# Designing an antibody Fv against the ribonuclease D HRDC domain

The target is the HRDC domain of ribonuclease D from Gluconacetobacter diazotrophicus: NRRMLGVLRAITAWREREAQRVNVPRQRLLKDESLLEIAATAPADVDALARIRGVSRGFAEGKSGTGILEAVAAARALPDGA

The starting Fv, numbered sequentially along each chain, is: VH: QVQLQESGPGLVKPSETLSLTCTVSGFSVSTPGWHWVRQAPGKGLEWLGVILVSGLTDYNTPFTSRLTISVDTSKNQFSLKLSSVTAADTAVYYCARYTEDDEMHWGQGTLVTVSS VL: EIVLTQSPDFQSVTPKEKVTITCRASQSVSNGLHWYQQKPDQSPKLLIKHASTRVSGIPSRFSGSGSGTDFTLTINSLEAEDAATYYCQQHYTYPLTFGQGTKLEIK

Folding the sequences together gives this model.
């Protein structure tokens, strides 16, 4: 749906930027399966993010997890139909 | 190599505020979440709380009114303040962080005794 | 809050024997459970992460199993250096919690 696609676009863009910044392959940073699950569930906090397959608590608590949670929150704040 | 070192007064009087600092070397304090865990002499481990990179905190229920965890990026440190202490707060205090592979790395621990 | 209950609290064991320590969670933590070893005057040392994954550098005699609410740490051939207190810890949800500990001593 539109919200899920908005979240997916936002976290995919985040993964591309972060993978380049830390110089690792994008799939090593966060697998596609995990991106899709994040888009589908739109986690709001570290506990919810850390329960996603392929996402550790350390990742969720850190800079990467913060970036993902901020991107999810921003995408959820957009008006429907945008 | 990442190292975590707790520091602060070893003796604190009842009703006062316990204040500890964790100095981080070999790593930026701004990258992971940071935890405090304590252990009373002869007792088990007790999680106190975490501060996330966003600045949000999550404190264990018994401590929500007394605990503050904060970060000082200029000194590459984070800290714990526990107000209104009693003898029950006597413990070894550890700072810690999770790696992105979910391995918790611990400091050496520092004993704080609450006594008149 | 998720309560973790270990068994036994204390065990005196002979070298070379197999040791089993259990941890029971008050609700499911999936595989979000770690096992630590702590020796006197030291910080805890991670042995097993995610219920069953041995951390690099940990001897193969240590193994973990279980999921959900029932977890086991096994030491297959105890060595003298394994005398320590062992803790389980869940990292599935805040507040993070630890079991009460199991102290192993050498006979």
């Amino acid at each position: 749906n539109r919200r899920m696609l908005g979240v997916l676009r936002a976290i995919t863009a985040w993964r591309e930027r972060e993978a380049q910044r830390v110089n690792v392959p994008r799939q090593r940073l966060l697998k596609d399966e995990s991106l899709l699950e994040i888009a589908a569930t739109a986690p709001a906090d570290v506990d919810a993010l850390a329960r996603i397959r392929g996402v550790s608590r350390g990742f969720a608590e850190g800079k990467s997890g913060t970036g993902i949670l901020e991107a999810v929150a921003a995408a959820r704040a957009l008006p429907d139909g945008a | 190599q990442v190292q975590l070192q707790e520091s602060g007064p070893g003796l604190v009087k009842p009703s006062e505020t316990l204040s500890l600092t964790c100095t981080v070397s070999g790593f930026s304090v701004s990258t992971p979440g940071w935890h405090w865990v304590r252990q009373a002499p002869g007792k088990g481990l007790e999680w106190l709380g975490v501060i996330l990179v966003s600045g949000l905190t999550d404190y264990n229920t018994p401590f929500t009114s007394r605990l503050t965890i904060s970060v000082d990026t200029s000194k590459n440190q984070f800290s714990l303040k526990l107000s209104s202490v009693t003898a029950a707060d006597t413990a070894v205090y550890y700072c810690a962080r999770y790696t992105e592979d979910d391995e918790m790395h611990w400091g050496q621990g520092t004993l704080v005794t609450v006594s008149s | 809050e998720i309560v973790l209950t270990q068994s036994p609290d204390f065990q005196s064991v002979t070298p070379k024997e197999k040791v089993t320590i259990t941890c029971r969670a008050s609700q499911s933590v999936s595989n979000g459970l770690h096992w630590y070893q702590q020796k006197p005057d030291q910080s805890p040392k991670l042995l097993i992460k995610h219920a069953s994954t041995r951390v690099s550098g940990i001897p193969s005699r240590f193994s973990g199993s279980g999921s959900g609410t029932d977890f086991t740490l096994t030491i297959n051939s105890l060595e003298a250096e394994d005398a320590a207190t062992y803790y389980c810890q869940q990292h599935y949800t805040y507040p993070l919690t630890f079991g009460q500990g199991t102290k192993l001593e050498i006979k």

All structures and binding effects here are computed and would need confirming by experiment.

1. Does heavy p.Gly33His bring stronger predicted binding than the starting design? No, modelled binding weakens greatly. Heavy Gly33, in CDR-H1, grazes target Glu61 and Gly62, and the mutant cannot be placed reliably on the target. There may be no room for a ring here. The starting design stays.

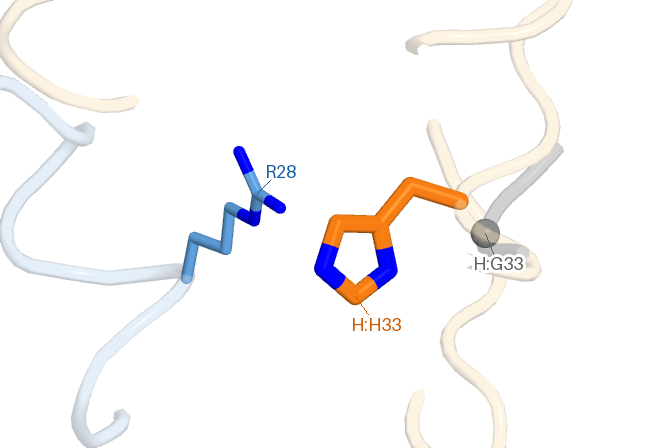
Heavy p.Gly33His with target Arg28, the old binder laid onto the new pose (old side chain gray, new orange, target blue). The close-ups each come from a single predicted structure, whose polar contacts are dashed; the description keeps to bonds found in a majority of the models.

2. True or false: is the heavy p.His35Arg / light p.Thr93Val mutant predicted to bind less tightly than the best design so far? False; it is roughly equal. Heavy Arg35 replaces histidine's hydrogen bond and packing against target Glu61 with a salt bridge. In CDR-L3, light Val93 rests against target Asp47 but lacks the hydroxyl that bonds to Asp47 and Arg51. Gains and losses may cancel, and neither change is kept.

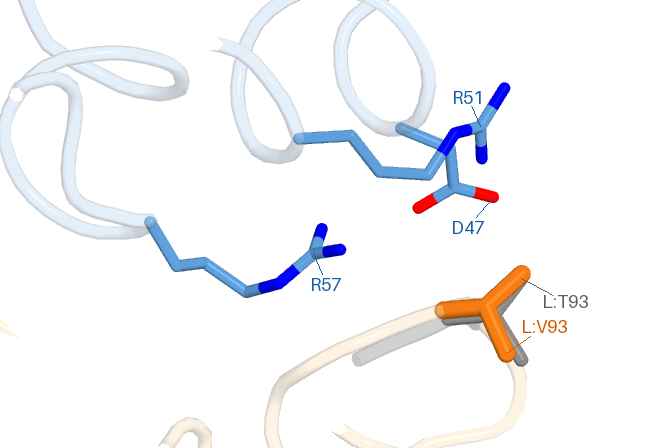
Light p.Thr93Val with target Asp47, Arg51 and Arg57.

3. Is heavy p.Gly33Tyr / heavy p.Ser54Leu / light p.His91Trp / light p.Tyr94Trp an upgrade? No, a large predicted downgrade, and it is discarded. No dependable binding arrangement emerges. All four residues grow, and light position 94 loses the tyrosine that hydrogen-bonds to target Arg57 and Glu61. Crowding or lost bonds could be responsible.

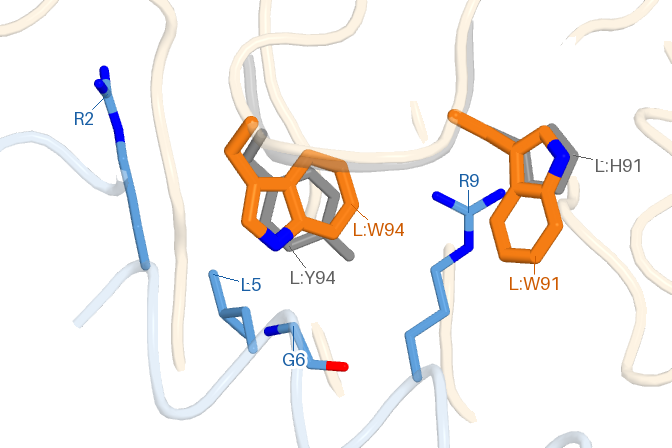
Light p.His91Trp / p.Tyr94Trp with target Arg2, Leu5, Gly6 and Arg9, the old binder laid onto the new pose.

4. Does heavy p.Val53Gln / p.Tyr98Asn strengthen binding? No, predicted binding weakens. In CDR-H2, heavy Gln53 keeps valine's contacts with target Gly62, Lys63 and Thr66 and adds a backbone hydrogen bond to Glu61. In CDR-H3, heavy Asn98 bonds to target Glu61 but gives up tyrosine's packing against Arg57. Losing that aromatic surface may outweigh the new bonds. Both changes are dropped.

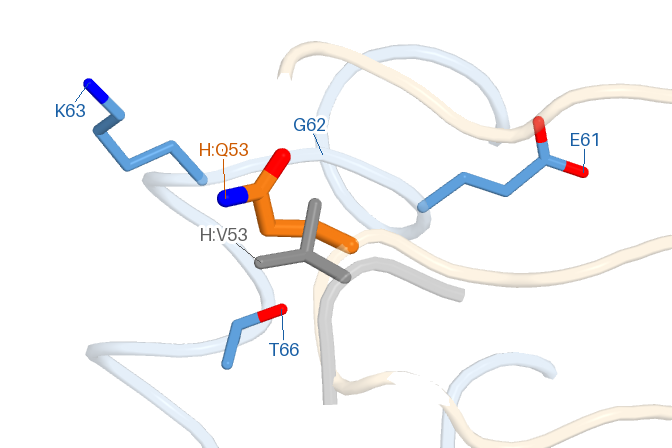
Heavy p.Val53Gln with target Glu61, Gly62, Lys63 and Thr66.

5. True or false: does heavy p.Pro32Tyr / p.Val53Thr loosen predicted binding? False; it tightens. Heavy Thr53, about valine's size but polar, still lies against target Gly62 and Lys63. It adds hydrogen bonds to target Thr66 and the Gly62 backbone, plus a backbone-to-backbone bond with Glu61. Heavy Tyr32, like proline, only brushes the target, so threonine seems the likelier contributor, though it is not tested alone. Both changes carry forward.

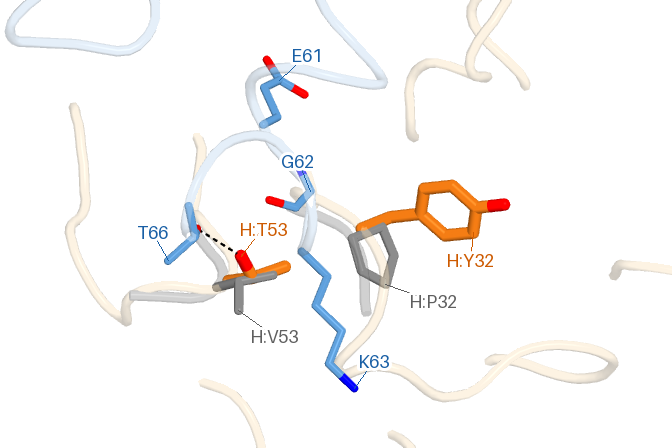
Heavy p.Pro32Tyr / p.Val53Thr with target Glu61, Gly62, Lys63 and Thr66.

6. Is heavy p.Tyr32Leu / heavy p.Ser54Thr / heavy p.Glu100Tyr / light p.Tyr92Gln an upgrade? No, a predicted downgrade. Heavy Thr54 gains packing against target Thr66, as does heavy Tyr100 against target Gly58 and Phe59. Heavy Leu32 stays peripheral, and light Gln92 preserves contacts with target Arg51 and Arg57. Heavy Thr53 loses its bond to target Gly62 and its packing against Lys63, but the contacts reveal no clear culprit. The set is dropped.

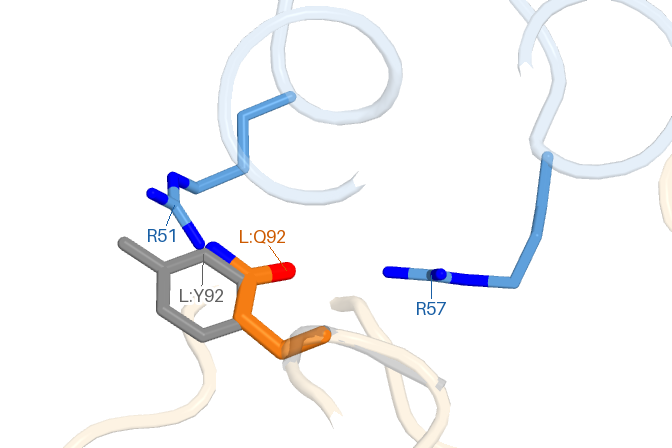
Light p.Tyr92Gln with target Arg51 and Arg57.

7. Does heavy p.Thr31Asp bring stronger binding? No; predicted binding matches the best design so far. This CDR-H1 residue keeps its backbone hydrogen bond with target Lys63 and adds a salt bridge to it. The cost of stripping water from both charges may offset their attraction. Threonine stays.

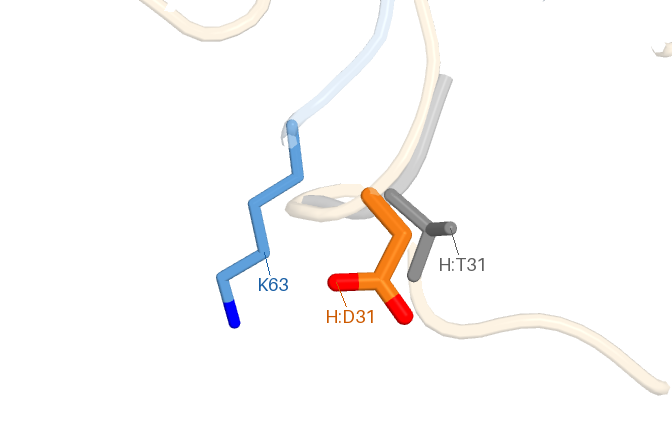
Heavy p.Thr31Asp with target Lys63.

8. True or false: does the heavy p.Thr31His mutant bind less tightly? False; computed binding is roughly equal. The backbone bond to target Lys63 survives again, suggesting that the main chain matters more here than the side chain. Histidine is not adopted.

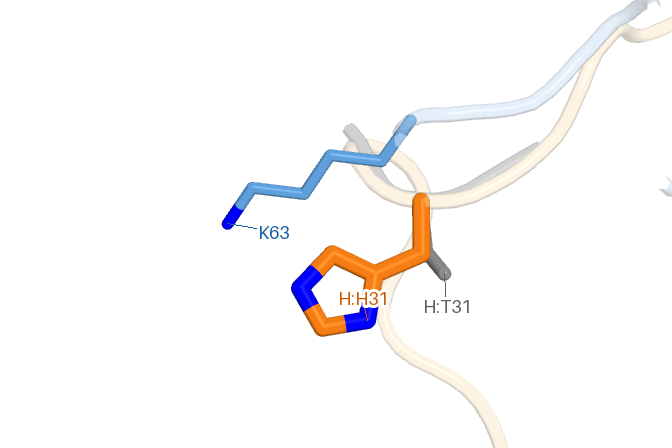
Heavy p.Thr31His with target Lys63.

9. Is heavy p.His35Tyr / heavy p.Asp102His / light p.Thr93Trp / light p.Leu96Asn an upgrade? No, a steep predicted downgrade, with no trustworthy placement on the target. Beforehand, heavy His35 hydrogen-bonds to target Glu61, heavy Asp102 to the target Arg57 backbone, and light Thr93 to target Asp47 and Arg51, while light Leu96 skims target Arg57. Bulkier rings may disrupt this polar network, though no single change can be blamed. None is kept.

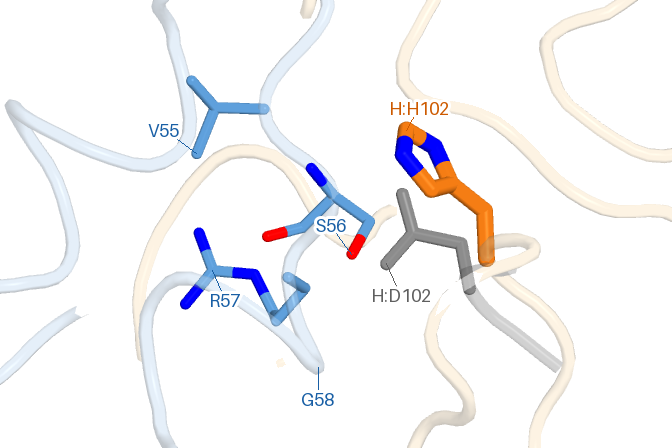
Heavy p.Asp102His with target Val55, Ser56, Arg57 and Gly58.

10. Does heavy p.Thr53Ala strengthen binding? Yes, stronger binding is predicted. Alanine retains the backbone bond with target Glu61 and packing against Gly62, but gives up the side-chain hydrogen bonds and the contact with Lys63. Neighbouring heavy Ser54 now settles against target Thr66. The threonine hydroxyl is evidently dispensable, and a smaller residue may let the loop fit more snugly. Alanine carries forward.

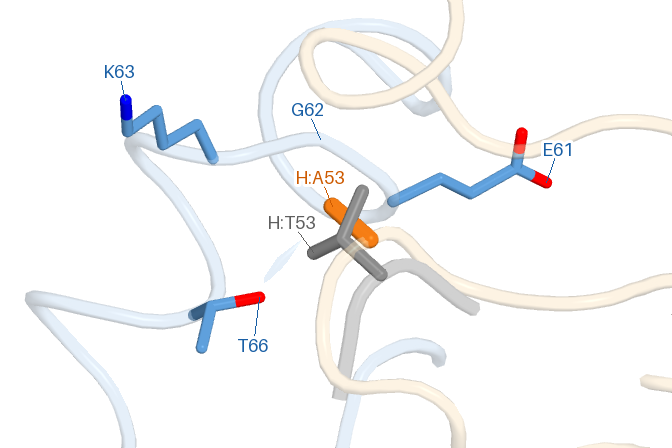
Heavy p.Thr53Ala with target Glu61, Gly62, Lys63 and Thr66.

11. True or false: does heavy p.Tyr32His / light p.Gly32Tyr / light p.Val55Ile / light p.His91Ser weaken binding? False; modelled binding is slightly tighter. In CDR-L1, where glycine has no lasting contact, light Tyr32 lies against target Arg51 and hydrogen-bonds to its backbone. That may explain the gain, although light Thr93 loses its own bond to that arginine. Light Ser91 keeps the backbone bond to target Arg57, heavy His32 remains peripheral, and light Ile55 sits outside the interface. All four carry forward.

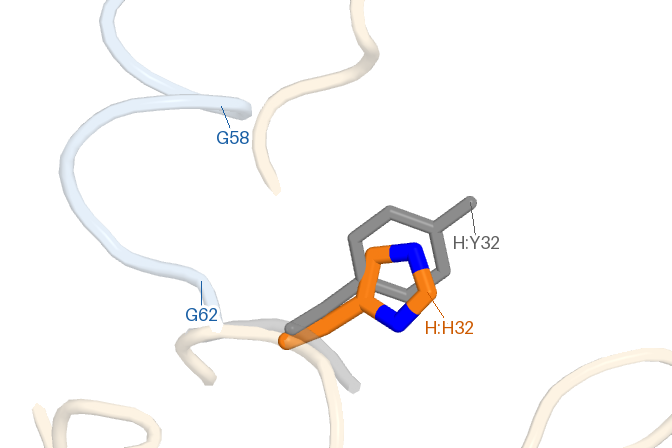
Heavy p.Tyr32His with target Gly58 and Gly62.

12. Is heavy p.Thr31Asp / heavy p.Leu56Arg / light p.Thr53Glu / light p.Thr93Gly an upgrade? No, more of a predicted sidegrade. Heavy Asp31 keeps the backbone bond to target Lys63 but loses its packing, with no salt bridge this time. Light Gly93 gives up the bond to target Asp47, and the other two positions have no lasting target contact before or after. The lost contacts appear minor. Nothing is kept.

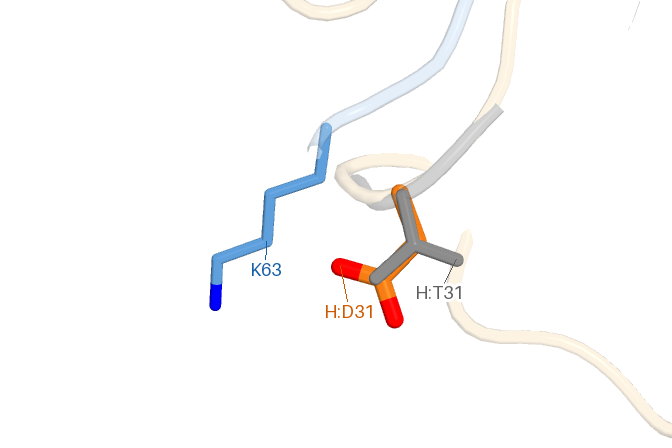
Heavy p.Thr31Asp with target Lys63.

13. Does heavy p.Thr99Asp / heavy p.Glu100Leu / light p.Arg54Leu / light p.Thr93Gly bring stronger binding? No; computed binding matches the best design so far. Heavy Leu100 cannot hydrogen-bond to the target Phe59 backbone as glutamate does, but still touches Phe59 and keeps its own backbone bond to target Ser56. Heavy Asp99 stays marginal, light Leu54 stays off the interface, and light Gly93 again loses the bond to target Asp47, apparently at little cost. The mutant is set aside.

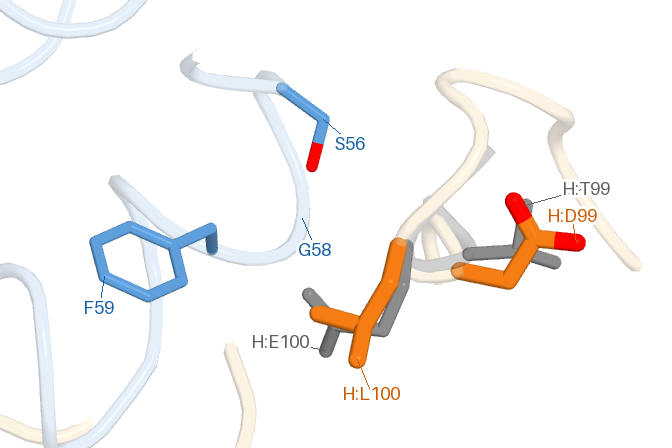
Heavy p.Thr99Asp / p.Glu100Leu with target Ser56, Gly58 and Phe59.

14. True or false: does the heavy p.Glu100Asn mutant bind less tightly? False; predicted binding is about equal. The shorter, neutral asparagine loses both the hydrogen bond and the packing with target Phe59, while the backbone bond to Ser56 persists. Those side-chain contacts seem to add little. Glutamate stays.

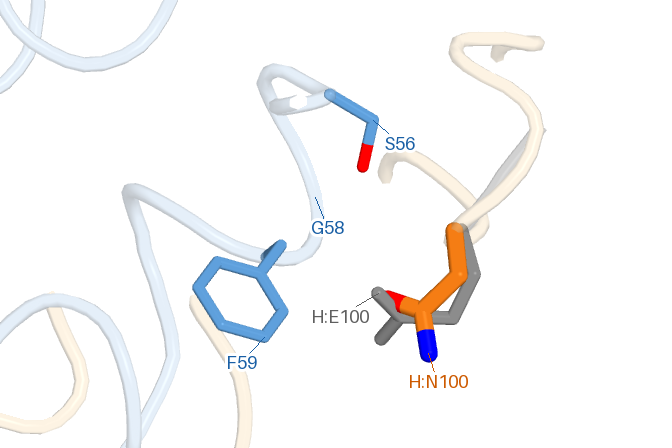
Heavy p.Glu100Asn with target Ser56, Gly58 and Phe59.

15. Is heavy p.Glu100Asp an upgrade? No, a predicted sidegrade. Aspartate keeps the charge and the backbone bond to target Ser56 but no longer reaches Phe59. Together with asparagine, it suggests that neither glutamate's charge nor its reach is essential. It is not adopted.

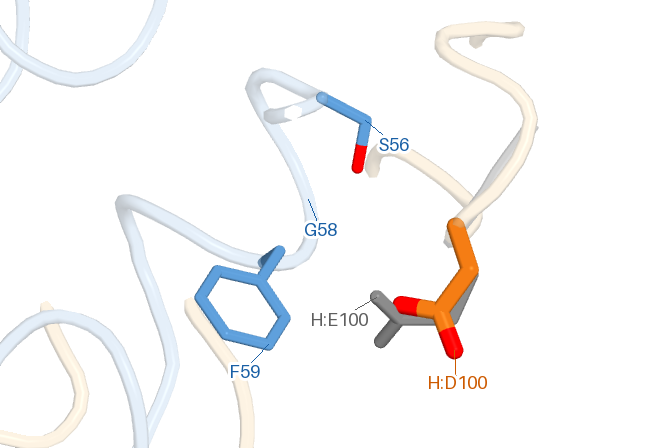
Heavy p.Glu100Asp with target Ser56, Gly58 and Phe59.

The best design overall is mutant 11, predicted to bind far better than the start. Relative to the start, it carries heavy p.Pro32His / p.Val53Ala and light p.Gly32Tyr / p.Val55Ile / p.His91Ser: VH: QVQLQESGPGLVKPSETLSLTCTVSGFSVSTHGWHWVRQAPGKGLEWLGVILASGLTDYNTPFTSRLTISVDTSKNQFSLKLSSVTAADTAVYYCARYTEDDEMHWGQGTLVTVSS VL: EIVLTQSPDFQSVTPKEKVTITCRASQSVSNYLHWYQQKPDQSPKLLIKHASTRISGIPSRFSGSGSGTDFTLTINSLEAEDAATYYCQQSYTYPLTFGQGTKLEIK

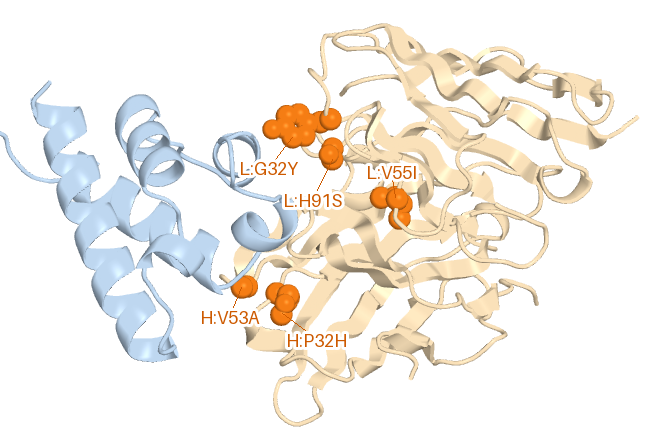
The final complex, with the target pale blue, the binder pale orange and side chains that differ from the start as orange spheres.

What does this target want from a binder? The predictions favor keeping aromatic and polar partners around target Arg57 and Glu61: light Tyr94 bonds to both, heavy Tyr98 and Asp102 engage the arginine, and heavy His35 and Leu52 meet the glutamate. They favor a small residue, alanine, at heavy position 53 against target Gly62 and, more tentatively, light Tyr32 against target Arg51. Heavy positions 31 and 100 bond through their backbones and accept several side chains, while new salt bridges bring no evident gain. The predictions argue against bulk at heavy Gly33 and, judging only from combined changes, against removing heavy Tyr98 or crowding the polar network with larger rings.